Substitutions in an antibody Fv against a carboxymuconolactone decarboxylase family protein

The target is a carboxymuconolactone decarboxylase family protein from Streptomyces.

Target sequence: MRLPYPRPEDHPEPLKEVPPLNLFRAFGNAPAYTGGLIDLGLVGLGKLVLTPRQRELLILDTATSTGSAYVTQAHVPFGQAVGITGEQASFIRQREPLPGPFLPEEAALLAVGRELLQSATCTGEAIQRAHLLCGARAVTETLILVGYYRLVCGFANALDVEPDGKSTHMLPYAS

Starting antibody Fv: VH: EVQLVQSGAEVKKPGASVKVSCKASGYTFTDSVIHWVRQAPGQGLEWMGRINANNGGTNYAQKFQGRVTMTRDTSISTAYMELSRLRSDDTAVYYCARGWPKYWGQGTLVTVSS VL: QSVLTQPPSVSEAPRQRVTISCSGSSSDPGGYILHWYQQLPGKAPKLLIYYGDERAAGVSDRFSGSKSGTSASLAISGLQSEDEADYYCAAYEWLIRTAVFGGGTKLTVL

All structures and effects on binding described here are computational predictions, not measurements.

The first design makes the substitution H:G99S in CDR-H3. (H: and L: mark the binder's heavy and light chains, each numbered sequentially; unprefixed residues are the target's.) H:Gly99 only grazes the target's Glu13 and Lys16. I'd call H:G99S a predicted winner for binding, and it becomes the working design. The serine hydrogen-bonds to both residues, and the binder shifts on the target. H:His35 gains a hydrogen bond to Glu17 and L:Tyr51 gains one to the backbone of Val18, while H:Trp100 and L:Tyr50 lose their packing against Pro8. A small hydroxyl that can both donate and accept hydrogen bonds probably suits this pair of opposite charges, though the shift may contribute too.

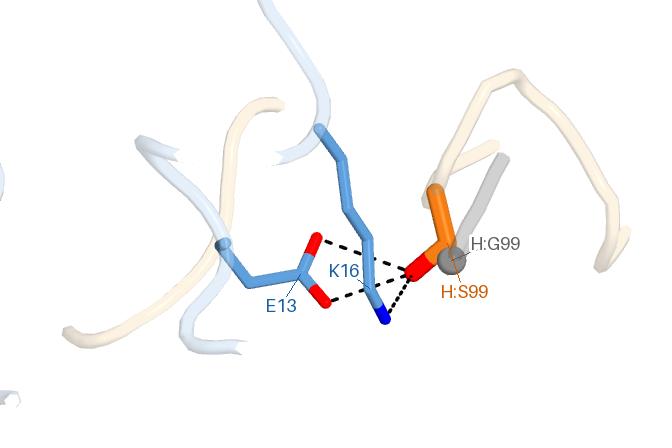
H:G99S beside the target's Glu13 and Lys16, with the old residue in gray, the new one in orange and target residues in blue. The close-ups each come from a single predicted structure, whose polar contacts are dashed; the text follows the consensus of the predictions, so the two can differ.

The next design changes the same position with H:S99N, replacing the serine that bonds to Glu13 and Lys16. The predicted effect on binding is strongly unfavorable, and the serine stays. The binder can no longer be placed reliably on the target, so there are no new contacts to interpret. Asparagine is also polar, which suggests that polarity alone is not enough: its larger amide may not fit where a hydroxyl does.

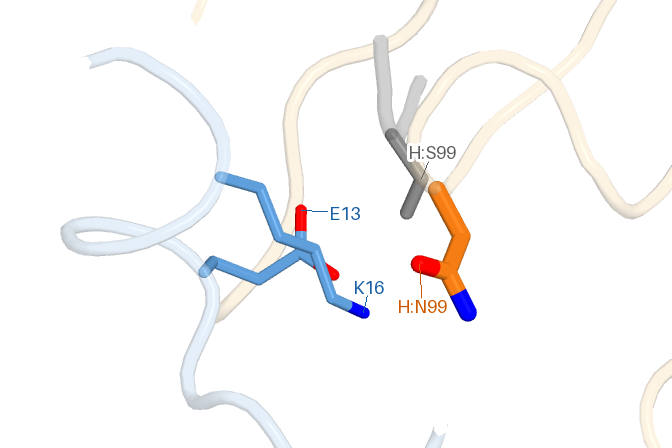
H:S99N with the target's Glu13 and Lys16.

In CDR-L2, L:Y51F removes the hydroxyl from a tyrosine that hydrogen-bonds to the backbone of Leu15 and Val18 and rests against Pro20. Predicted affinity following L:Y51F turns out far lower, so the working design keeps its tyrosine. The modeled complex is too uncertain to read. Since phenylalanine retains the ring, the likely cause is the missing hydroxyl and the backbone hydrogen bonds it supplied.

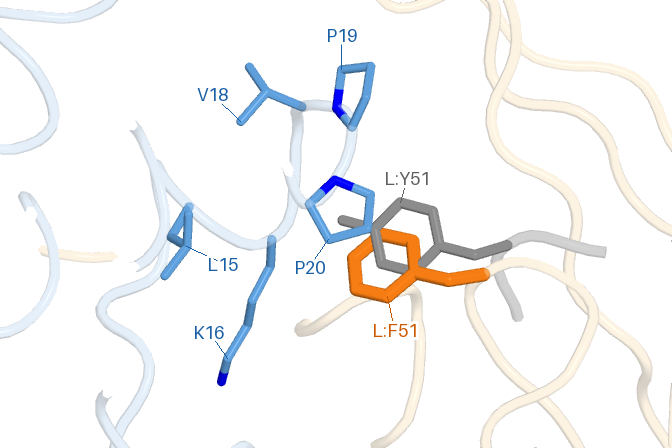
L:Y51F with the target's Leu15, Lys16, Val18, Pro19 and Pro20.

In CDR-L3, L:Leu95 lies against the target's Leu45. What is modeled in this case is L:L95I, and it appears to enhance binding, so it is carried forward. The isoleucine still touches Leu45, and the binder's placement shifts. Branching closer to the backbone may let an equally hydrophobic side chain sit better against this helix, but the contact partner is the same and does not itself explain the gain.

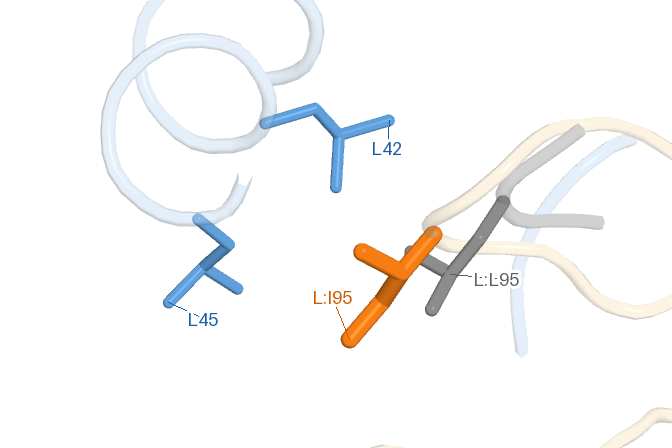
L:L95I with the target's Leu42 and Leu45.

L:Y51G removes the whole side chain of the tyrosine that meets Pro20 and the backbone of Leu15 and Val18. Computed binding is sharply down against the working design, and the substitution is dropped. Glycine makes no lasting contact with the target. Taken with the phenylalanine result, this suggests that the position needs a hydroxyl held out to the target's backbone, with the ring providing reach and packing.

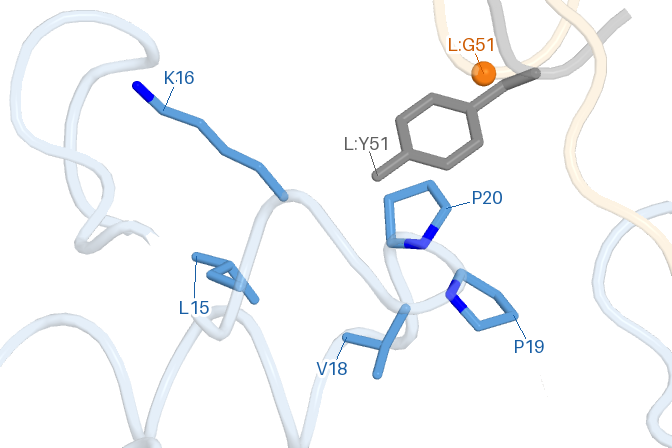
L:Y51G with the target's Leu15, Lys16, Val18, Pro19 and Pro20.

Back in CDR-H3, H:R98N replaces an arginine that packs against Glu13 and forms a salt bridge with it, while lying near the like charge of Lys16. I'd call H:R98N neutral for predicted binding, and the arginine is retained. The asparagine has no consistent partner on the target. Losing an attraction and relieving a repulsion may roughly cancel, which is why a salt bridge should be judged together with the charges around it.

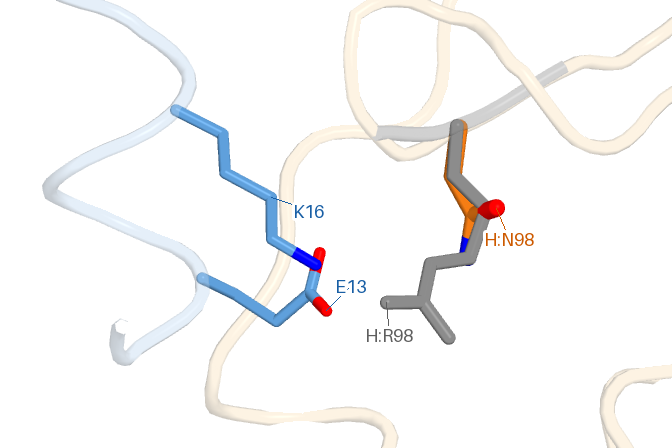
H:R98N with the target's Glu13 and Lys16.

L:W94F exchanges one aromatic residue for another in CDR-L3, where the tryptophan covers a hydrophobic patch made of Val18, Pro19, Phe24 and Leu42. The prediction for binding is unfavorable, and the tryptophan stays. Phenylalanine still meets Val18, Pro19 and Leu42 but no longer reaches Phe24. Elsewhere, L:Pro29 gains a contact with Tyr173, evidently without making up the difference. The larger double ring of tryptophan probably fills this patch more completely.

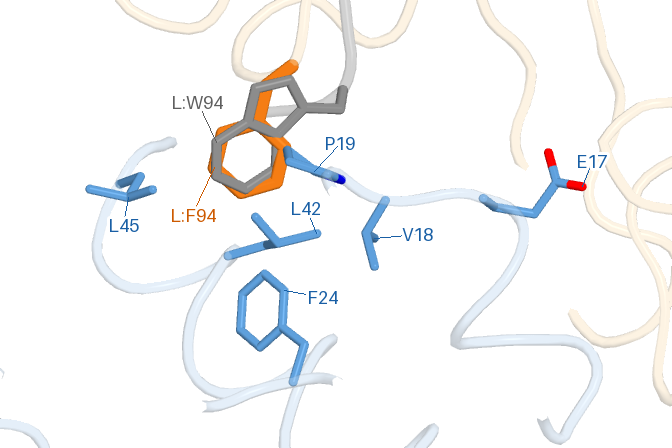
L:W94F with the target's Glu17, Val18, Pro19, Phe24, Leu42 and Leu45.

In CDR-L1, L:G31V adds a branched side chain to a glycine that just brushes Leu171. Computed affinity following L:G31V turns out lower, and the working design is unchanged. The valine does pack against Leu171, so the contacts do not account for the loss. One possibility is that the loop pays more to accommodate a bulky, conformationally restricted residue than the hydrophobic contact returns.

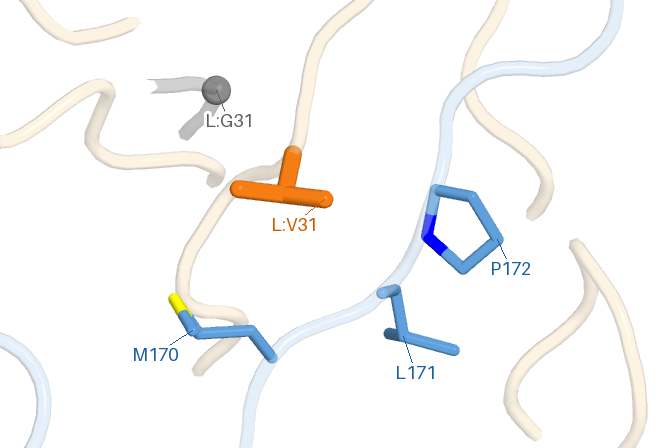
L:G31V with the target's Met170, Leu171 and Pro172.

H:W100R replaces the CDR-H3 tryptophan that leans against Lys16. In the model this substitution appears to enhance binding, and it joins the working design. The arginine also lies against Lys16 and gains no salt bridge, leaving the improvement without a clear structural cause. Arginine and lysine can touch through their aliphatic stems while keeping their charged tips apart. A longer-range attraction to the acidic Glu13 and Glu17 might then help, but that is conjecture.

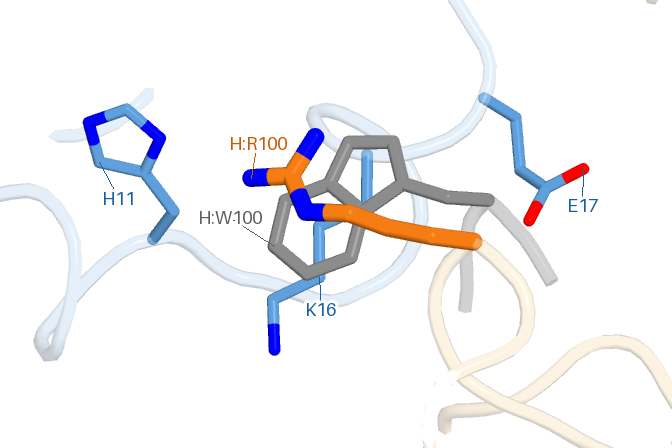
H:W100R with the target's His11, Lys16 and Glu17.

L:S26L puts a hydrophobic side chain in place of a CDR-L1 serine that has only a glancing contact with Tyr173. Predicted binding is flat against the working design, so the serine remains. The leucine finds no stable contact on the target. This side chain probably sits at the rim of the interface, where extra hydrophobic surface has little to bury itself against.

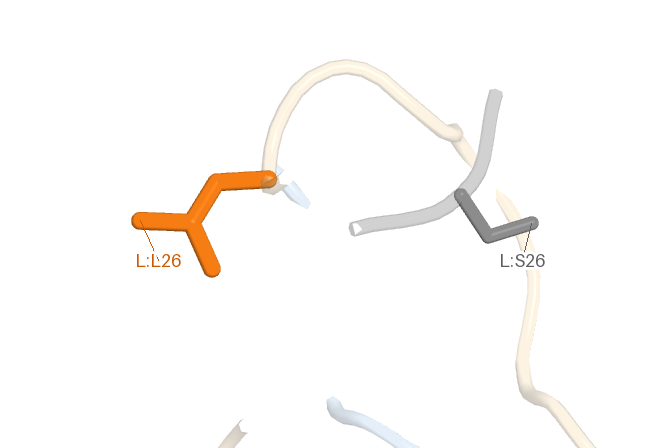
L:S26L, with the previous binder overlaid on the new pose and no target residue near enough to be drawn.

In CDR-H1, H:V33A trims a valine that sits against Glu17. I'd call H:V33A a winner for modeled binding, and the working design takes it on. The alanine hardly reaches Glu17, but L:Arg97 now forms a salt bridge with that glutamate. Farther away, L:Ser25 gains packing against Ala174 and L:Lys67 loses its contact with Met170. A plausible reading is that the smaller side chain leaves room for Glu17 to meet a charged partner, so a heavy-chain substitution can pay off through the light chain.

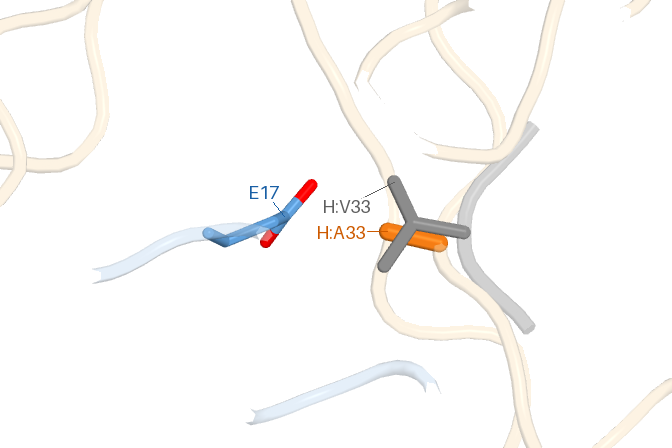
H:V33A with the target's Glu17.

L:G31S tries a small polar residue at the glycine that lightly touches Leu171. The prediction is essentially no effect on binding, and glycine is kept. The serine makes no persistent target contact, and both the L:Ser25 packing against Ala174 and the L:Arg97 salt bridge to Glu17 disappear. Their loss at little apparent cost cautions against crediting them with the whole benefit of H:V33A. Because serine is tolerated where valine was not, this position seems to need a small residue and not strictly a glycine.

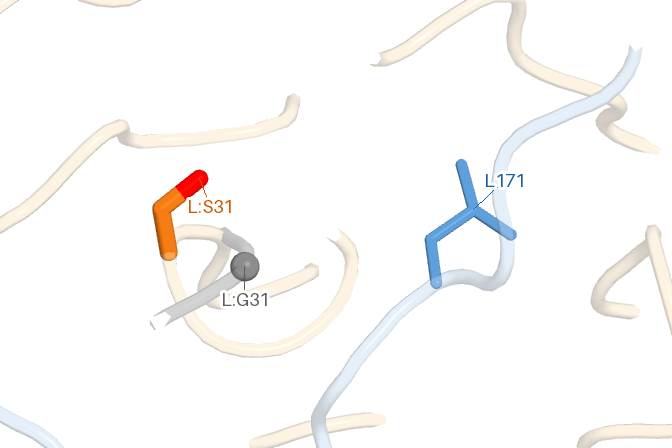
L:G31S with the target's Leu171.

H:S32Y places an aromatic ring at a CDR-H1 serine that nestles against Glu13. Predicted affinity following H:S32Y turns out much lower, and the substitution is discarded. The tyrosine only skims Glu13 and Lys16. Glu13 loses both its salt bridge with H:Arg98 and its hydrogen bond with H:Ser99, and L:Ser25 comes away from Ala174. The ring is probably too large for this spot and disrupts the polar network around Glu13.

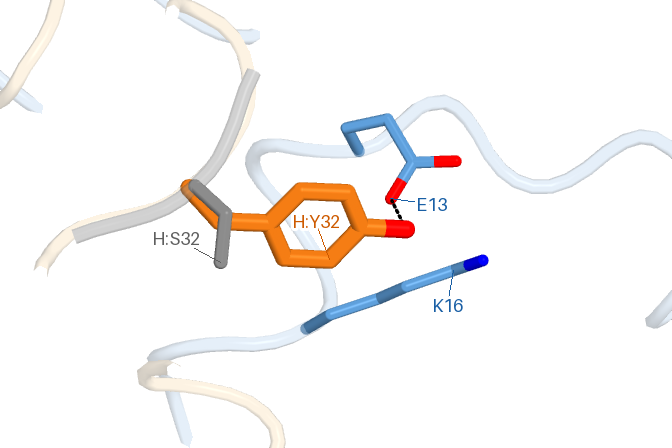
H:S32Y with the target's Glu13 and Lys16, the previous binder overlaid on the new pose.

In CDR-L2, L:Asp53 hydrogen-bonds to His169. What is modeled here is L:D53E, which keeps the charge and adds a methylene, and it appears to leave binding about the same. The aspartate stays. The glutamate holds no regular contact with the target, suggesting that the bond to His169 contributes little, as is common for polar contacts that compete with water.

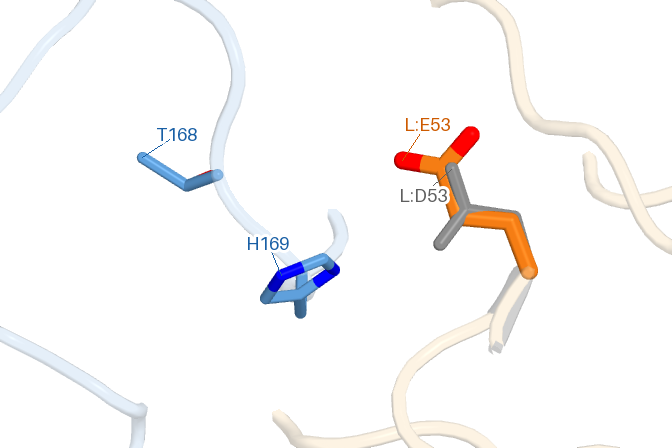
L:D53E with the target's Thr168 and His169.

The best design overall is H:V33A + H:G99S + H:W100R + L:L95I. It is predicted to bind far better than the starting Fv, and its interface is modeled with confidence.

Final sequence: VH: EVQLVQSGAEVKKPGASVKVSCKASGYTFTDSAIHWVRQAPGQGLEWMGRINANNGGTNYAQKFQGRVTMTRDTSISTAYMELSRLRSDDTAVYYCARSRPKYWGQGTLVTVSS VL: QSVLTQPPSVSEAPRQRVTISCSGSSSDPGGYILHWYQQLPGKAPKLLIYYGDERAAGVSDRFSGSKSGTSASLAISGLQSEDEADYYCAAYEWIIRTAVFGGGTKLTVL

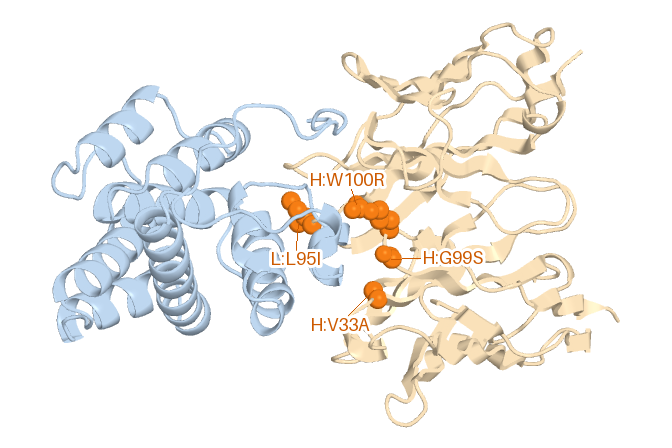
The whole final complex, with the target in pale blue, the binder in pale orange and the side chains that differ from the start as orange spheres.

The predictions favor a binder that meets the target's charged helix at Glu13, Lys16 and Glu17 with polar partners and little crowding. Around Glu13, that means serine at H:99 and a small residue at H:32, while the salt bridge from H:Arg98 appears dispensable. Glu17 is held by hydrogen bonds from H:His35 and L:Tyr92 and salt bridges from H:Arg50 and L:Arg97, though none of these was varied. Nearby, alanine is preferred to valine at H:33, and arginine to tryptophan at H:100.

Beside that helix, the predictions favor tyrosine at L:51 to bond to the target's backbone and cover Pro20, tryptophan at L:94 to span Val18, Pro19, Phe24 and Leu42, and isoleucine at L:95 against Leu45. The substitutions facing His169 through Ala174 bring no predicted gain. The changes to avoid most are removing the hydroxyl or side chain of L:Tyr51 and enlarging H:Ser32 or H:Ser99, followed by shrinking L:Trp94 or putting a branched side chain at L:31.